# Minibinder design review: glycine cleavage system H protein

The target was the glycine cleavage system H protein from Atribacterota.

Target sequence: MNIPKDLLYTPEHLWVKEENGAYRCGITDFAQEELGDLVYVELPKPNLTVKKGDKIGDVESIKTVSNLYSPISGVITEVNSLLENKPEVINQSPYEKGWICVIQSTQPEEVGQLLSSDDYNKVIQENK

Starting binder sequence: NREIRKIVEKIEERFDEYMAEFRKLLEEVKRNGGLEELYEELKQLYVRLRIRFKELMEEIEERL

Folding the sequences together gives this model.
Amino acid sequence: MNIPKDLLYTPEHLWVKEENGAYRCGITDFAQEELGDLVYVELPKPNLTVKKGDKIGDVESIKTVSNLYSPISGVITEVNSLLENKPEVINQSPYEKGWICVIQSTQPEEVGQLLSSDDYNKVIQENK
Amino acid sequence: NREIRKIVEKIEERFDEYMAEFRKLLEEVKRNGGLEELYEELKQLYVRLRIRFKELMEEIEERL
Repeated sequence: MNIPKDLLYTPEHLWVKEENGAYRCGITDFAQEELGDLVYVELPKPNLTVKKGDKIGDVESIKTVSNLYSPISGVITEVNSLLENKPEVINQSPYEKGWICVIQSTQPEEVGQLLSSDDYNKVIQENK
Repeated sequence: NREIRKIVEKIEERFDEYMAEFRKLLEEVKRNGGLEELYEELKQLYVRLRIRFKELMEEIEERL
């Protein structure tokens, strides 16, 4: 189970990485293990304005369908179109090739509300 | 075009139900060892069906 220390996290199992004033997002290694083999990703819509907690897409695994919720308020500026044909990339490389979208924040104070890797580790340990 | 939209929505609902059953098939095939090649082929079929259905629905919506 890998929880990179240089990322931020949500209780809903997304990771968030700051990149030059924008925020790259994906699902964690824990989440992809719990979901199992991914078979479809409903990607967020580019250029959509979202609020923290809005549904922005979903992922389908052989076991279940799980919603994706925006970790922050902002505008979705990029989506990872690779995942349309290769959803399994999320299983293979959740923190690198398996990113889902990039969000330009409109409420920068929300970033301070995201979990550190240590706090996220407590979340997944308490659920087990 | 309200009747067409009603029919499209019904088709989408039934497709979602079908794909849920397909996911159950995938899970069952994976559970049965010795079927790894079949499992991989069925996963690829699932992905292609999902993409093709999305493309079809988008094409219909564009022409409405």

All structures and binding outcomes here came from computation, and none was measured experimentally.

## Design 1

The edit was Lys43 to Trp, in the binder's second helix, where the lysine had formed a salt bridge with target Asp37 and rested against Val39. The design was predicted to bind more weakly than the starting binder, which remained the baseline.

The binder adopted a different pose, with Trp43 against target Glu60, Lys63, Thr64 and Val65 and hydrogen-bonded to the backbone of Ser61, Ile62 and Lys63. These contacts apparently did not make up for losing the original arrangement.

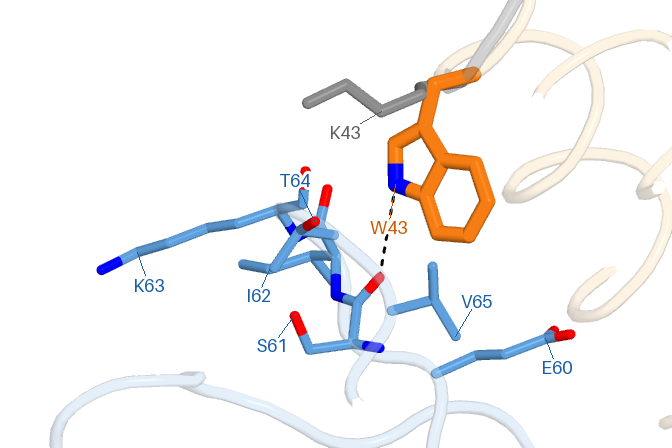
Lys43 to Trp near target Glu60 through Val65, with the old binder laid onto the new pose (old side chain gray, new one orange, target residues blue). Throughout, dashed lines are the polar contacts of just the one model drawn; the discussion ignores those that don't recur across predictions.

## Design 2

Arg23 to Ala in the first helix was paired with Ile51 to Leu in the second. The arginine had formed a salt bridge with target Glu60 and touched Ile62, while the isoleucine lay against target Asn85. The modelled interaction got weaker.

Ala23 kept only target Ile62, and Leu51 reached target Glu84 and Asn85. Binder Glu27 gained contact with target Ile62, but binder Tyr46 lost its hydrogen bond to target Glu60, and binder Val47 left target Asn85. The looser hold on Glu60 was a plausible cause, though neither edit was tested alone.

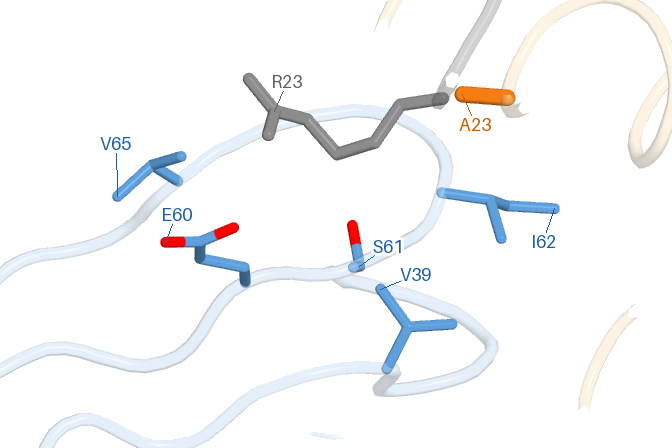
Arg23 to Ala, with target Val39, Glu60, Ser61, Ile62 and Val65.

## Design 3

The second helix received Ile51 to Val and Glu55 to His. The isoleucine had touched target Asn85, and the glutamate had no consistent partner. This design outperformed the baseline in silico, and both edits were carried forward.

Val51 sat against target Glu84, to which binder His55 formed a hydrogen bond. Replacing an acid with a hydrogen-bond donor probably suited that carboxylate, although the smaller valine may also have contributed.

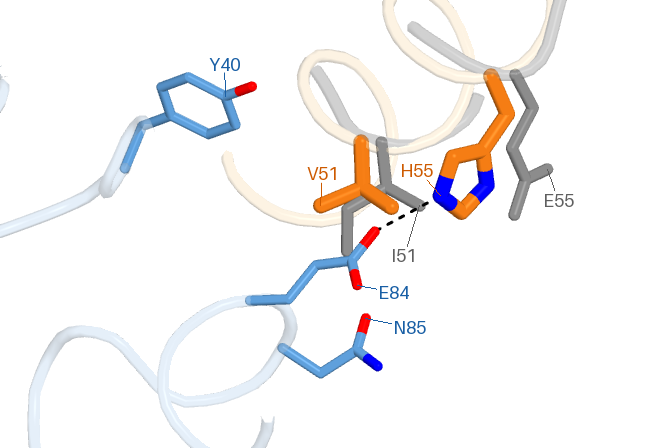
Ile51 to Val and Glu55 to His, with target Tyr40, Glu84 and Asn85.

## Design 4

The edits were Glu27 to Asp, Lys43 to Ala, Glu58 to Asp and, at the binder's end, Leu64 to Ile. Lys43 had engaged target Asp37 and Val39, Glu27 had grazed target Ile62 and Lys63, and the others had no lasting contacts. The design was expected to be a much weaker binder.

It could not be placed reliably on the target. Losing the salt bridge to Asp37 was a likely contributor, as was the poor helix-forming tendency of aspartate, but these effects could not be separated.

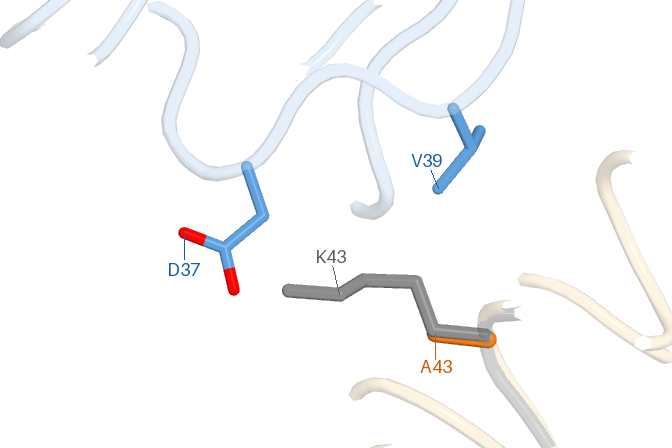
Lys43 to Ala, laid onto the baseline pose, with target Asp37 and Val39.

## Design 5

Val47 to Asn changed a second-helix residue that had nestled against target Val39, Asn85 and Pro87. The edit was predicted to stabilize the complex and became part of the baseline.

Asn47 stayed against target Pro87 and hydrogen-bonded to the target backbone at Val39 and Glu84. Its small amide probably satisfied backbone groups that valine could only cover, so a site with hydrophobic neighbours could still reward a polar residue.

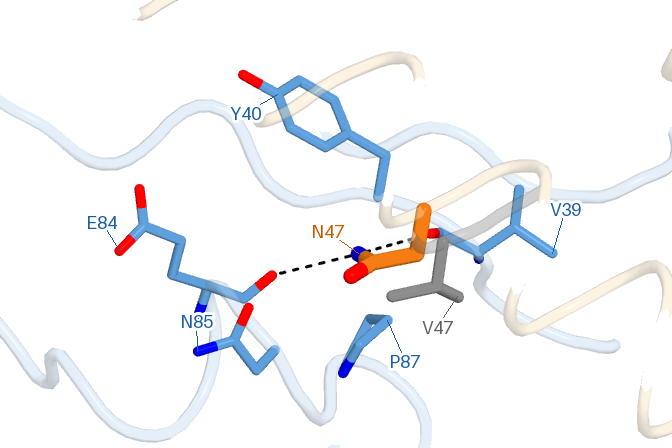
Val47 to Asn, with target Val39, Tyr40, Glu84, Asn85 and Pro87.

## Design 6

Arg50 to Val replaced a second-helix residue that had lain against target Tyr40 and formed a salt bridge with Glu60. The modelled interaction became far weaker.

No dependable pose emerged. Valine has neither the reach nor the charge of arginine, and this isolated edit suggested that the interface relied heavily on one or both.

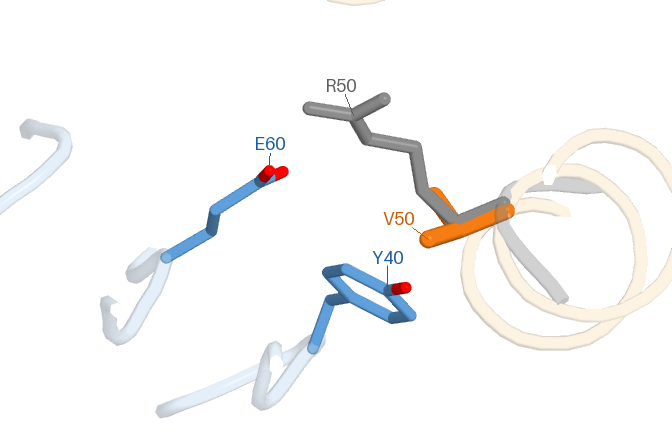
Arg50 to Val, laid onto the baseline pose, with target Tyr40 and Glu60.

## Design 7

This design combined Arg23 to His, Tyr46 to Lys, Asn47 to Tyr and Lys54 to Leu. Arg23 had contacted target Glu60 and Ile62, Tyr46 target Val39 and Glu60, and Asn47 the target backbone and Pro87. Lys54, originally paired with target Glu84, by then formed a salt bridge with target Glu42. The combination underperformed by a wide margin in silico.

Its placement was too uncertain to assign contacts. Several polar interactions were presumably lost together, and tyrosine may have crowded position 47, but no single edit could be blamed.

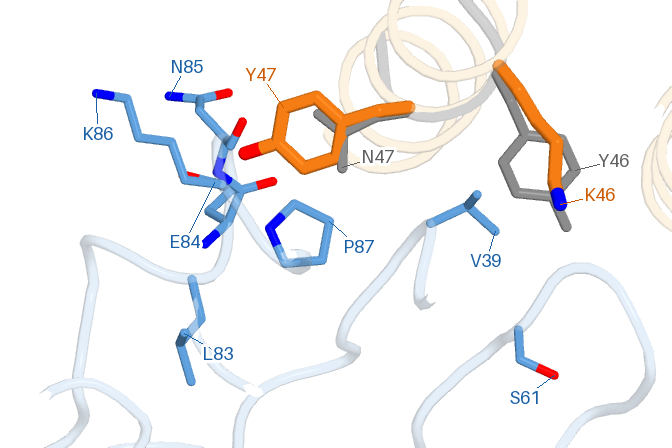
Asn47 to Tyr and Tyr46 to Lys, laid onto the baseline pose, with target Val39, Ser61 and Leu83 through Pro87.

## Design 8

The edits were Asp16 to Lys and Glu27 to Ala in the first helix, Ile60 to Val in the second, and Leu64 to Ile at the terminus. Only Glu27 had steadily touched the target, at Ile62 and Lys63. The design was predicted to bind more tightly and became the baseline, with all four edits retained.

Ala27 just brushed target Ile62, and the other three still had no regular partners. The contacts did not explain the gain, although removing negative charge may have helped against this acidic site.

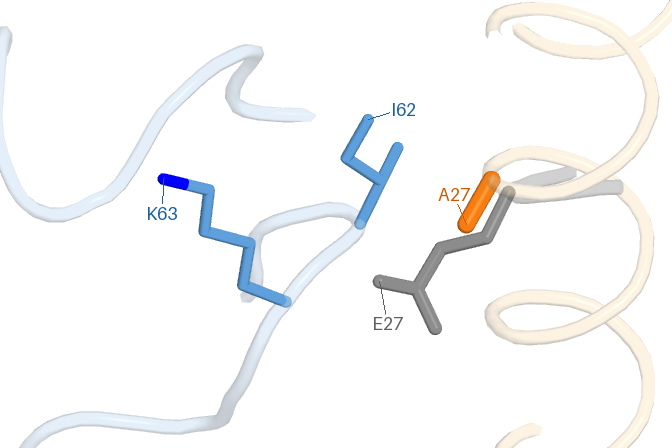
Glu27 to Ala, with target Ile62 and Lys63.

## Design 9

Ala27 to Gly came with Lys43 to Ala, Gln44 to Met and Asn47 to Arg. Ala27 and Gln44 had only skimmed target Ile62 and Glu88, respectively, whereas Lys43 had paired with target Asp37 and Asn47 had bonded to the target backbone. Together the edits were predicted to destabilize the complex severely.

Ala43 lost the salt bridge, Gly27 remained marginal, and Met44 found no stable partner. Arg47 touched target Val39, Tyr40 and Pro87, keeping the backbone bond to Val39 but not to Glu84. Binder Arg23 traded target Glu60 for the Ser61 backbone, binder Leu26 moved from target Ile62 to Val39, and binder Tyr39 lost its hydrogen bond to target Asp37. The polar losses probably outweighed new packing, such as binder Tyr46 against target Tyr40.

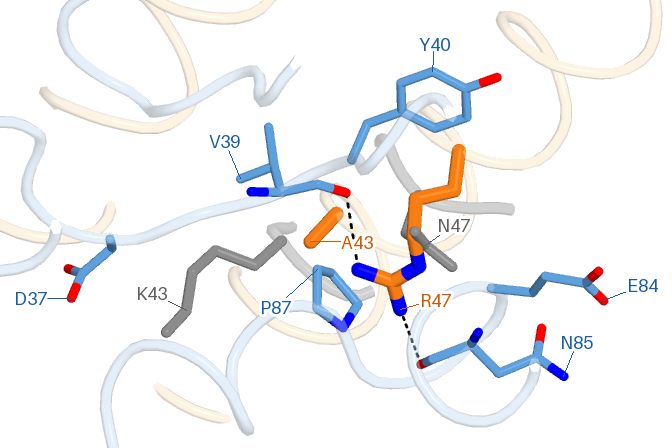
Asn47 to Arg and Lys43 to Ala, with target Asp37, Val39, Tyr40, Glu84, Asn85 and Pro87.

## Design 10

The edits were Arg23 to Lys and Asn47 to Met. The arginine had engaged target Glu60 and Ile62, and the asparagine had bonded to the target backbone beside Asn85 and Pro87. This design was predicted to bind far more weakly.

Lys23 kept both partners, including the salt bridge, and added a backbone hydrogen bond to target Ser61. Met47 touched target Val39 and Pro87 without hydrogen bonding, and binder Arg50 lost its packing against target Glu60. The missing amide seemed the likeliest cause, though a cost from lysine could not be excluded.

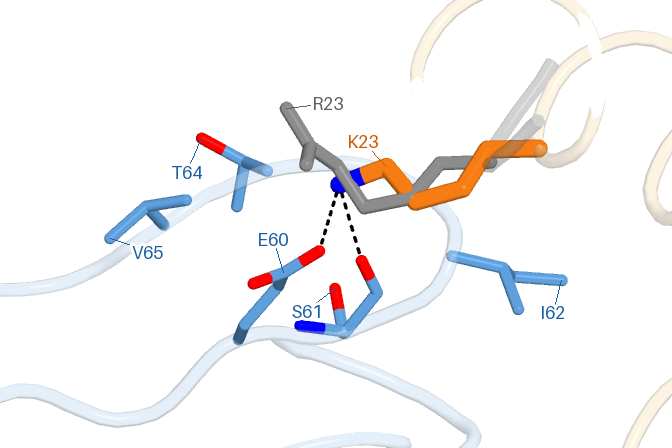
Arg23 to Lys, with target Glu60, Ser61, Ile62, Thr64 and Val65.

## Design 11

Leu26 to Met, in the first helix, accompanied Arg50 to Trp. The leucine had leaned on target Ile62, and the arginine had engaged target Tyr40 and Glu60. The result was expected to be a far weaker binder.

The prediction gave no trustworthy binding arrangement. Tryptophan supplied bulk but no charge for Glu60, which pointed to the salt bridge, while the effect of methionine remained unknown.

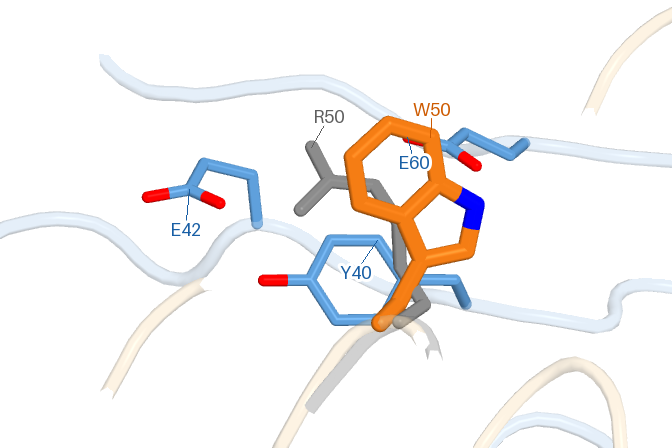
Arg50 to Trp, laid onto the baseline pose, with target Tyr40, Glu42 and Glu60.

## Design 12

This design carried Leu26 to Tyr, Gln44 to Lys, Tyr46 to Ile and Arg50 to Phe. Leu26 had touched target Ile62, and Gln44 had grazed target Glu88. Tyr46 and Arg50 had both bonded to target Glu60 while resting on target Val39 and Tyr40, respectively. The modelled interaction weakened sharply.

The binder's position was unresolved. Neither the isoleucine nor the phenylalanine side chain can hydrogen-bond to a carboxylate, so leaving Glu60 short of partners plausibly contributed.

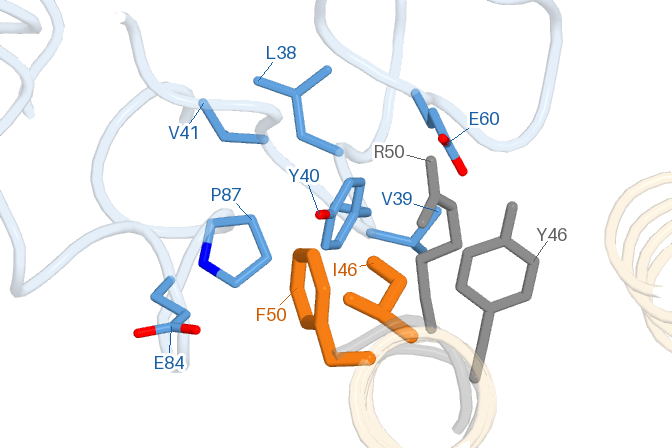
Arg50 to Phe and Tyr46 to Ile, laid onto the baseline pose, with target Leu38 through Val41, Glu60, Glu84 and Pro87.

## Design 13

Glu28 to Asp shortened a first-helix residue with no persistent target contact. Predicted binding was essentially unchanged, and the baseline was kept.

Asp28 likewise lacked a partner. Preserving the charge outside the interface probably changed little for the target.

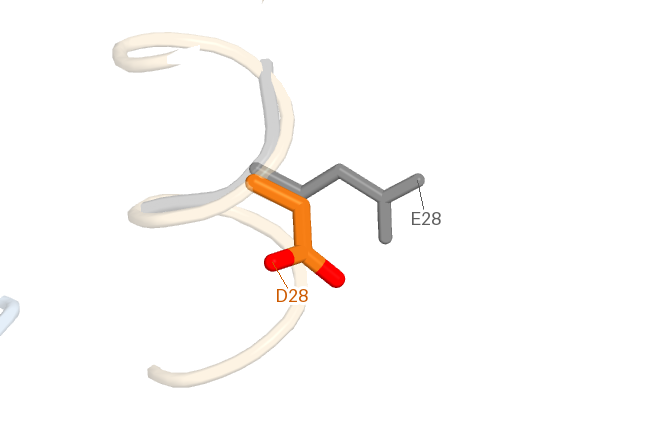
Glu28 to Asp, with no target residue near enough to draw.

## Design 14

The edits were Arg23 to Met, Leu26 to Ala, Arg50 to Ser and Lys54 to Arg. Both original arginines had formed salt bridges with target Glu60, Leu26 had covered target Ile62, and Lys54 had paired with target Glu42. In silico, the design greatly underperformed the baseline.

No reliable docking was found. Stripping positive charge from around target Glu60 and trimming the packing at Ile62 were plausible causes, although the individual costs were not isolated.

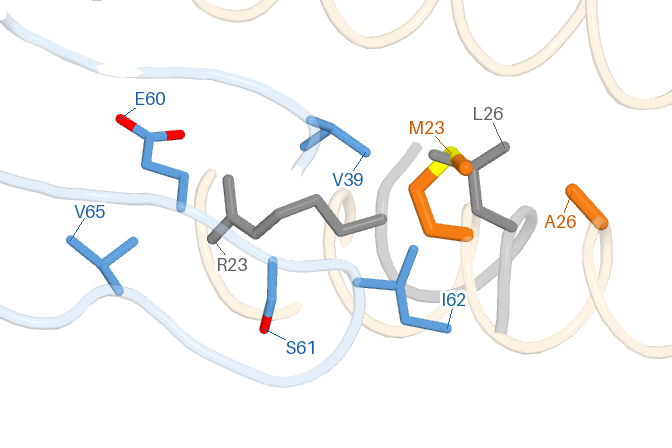
Arg23 to Met and Leu26 to Ala, with target Val39, Glu60, Ser61, Ile62 and Val65.

## Design 15

His55 to Arg changed the second-helix residue that had hydrogen-bonded to target Glu84. The design was expected to bind about as well as the baseline and was not carried forward.

Arg55 formed a salt bridge with target Glu84, and binder Lys54 added packing against target Glu42. The costs of desolvating and ordering a long, charged side chain may have offset the attraction.

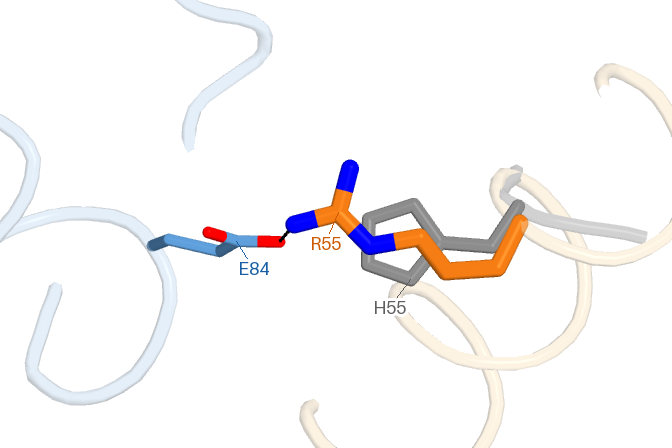
His55 to Arg, with target Glu84.

## Design 16

His55 to Lys replaced the same hydrogen-bond partner of target Glu84. The modelled interaction held roughly level, so histidine stayed.

Lys55 also formed a salt bridge with target Glu84, and binder Lys54 again gained packing against target Glu42. This position apparently accepted several donors, with no clear reward for a full positive charge.

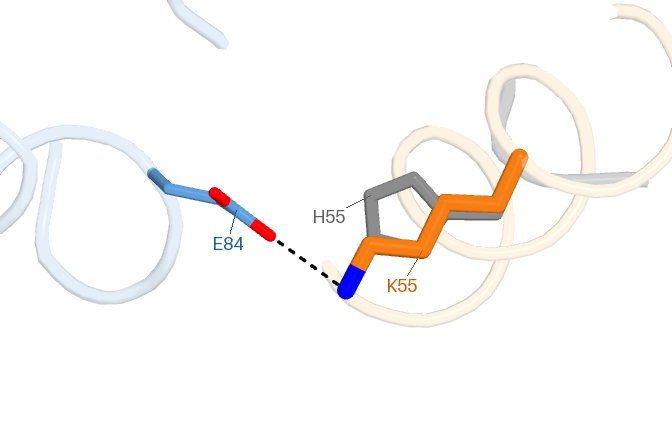
His55 to Lys, with target Glu84.

## The final design and what the target wants

Design 8 was the best overall, with a confidently modelled interface, and was predicted to bind far more tightly than the start. It carried Asp16 to Lys, Glu27 to Ala, Val47 to Asn, Ile51 to Val, Glu55 to His, Ile60 to Val and Leu64 to Ile.

Final binder sequence: NREIRKIVEKIEERFKEYMAEFRKLLAEVKRNGGLEELYEELKQLYNRLRVRFKHLMEEVEERI

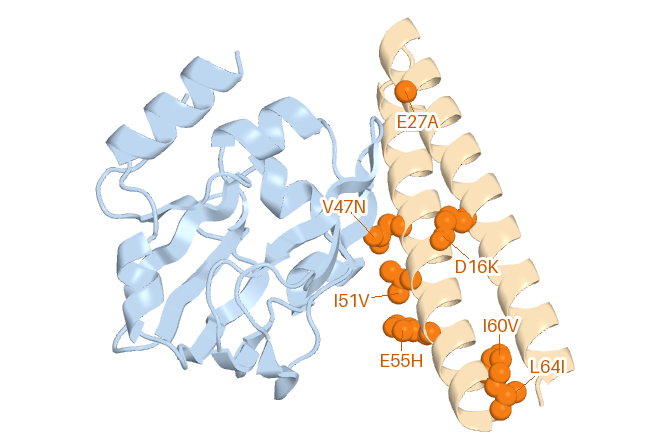
The final complex, with the target pale blue, the binder pale orange and side chains that differ from the start as orange spheres.

The predictions favored positive charges and hydrogen-bond donors facing the target's acids. Binder Arg23, Tyr46 and Arg50 surrounded target Glu60, binder Lys30, Tyr39 and Lys43 met target Asp37, and binder Lys54 paired with target Glu42. Single edits supported keeping Arg50 and Lys43, whereas Lys30 and Tyr39 were never varied. Opposite target Glu84, histidine, arginine and lysine served about equally at binder position 55.

At binder position 47, the predictions favored asparagine, a compact amide able to bond to the target backbone at Val39 and Glu84. Packing completed the interface, with binder Leu26 on target Ile62, binder Tyr46 on target Val39, and binder Val51 on target Tyr40 and Glu84.

The predictions disfavored every design that removed the positive charge at binder position 23, 43 or 50, or put a larger residue at 47, although most carried other edits too. They favored keeping those polar contacts over exchanging them for hydrophobic bulk.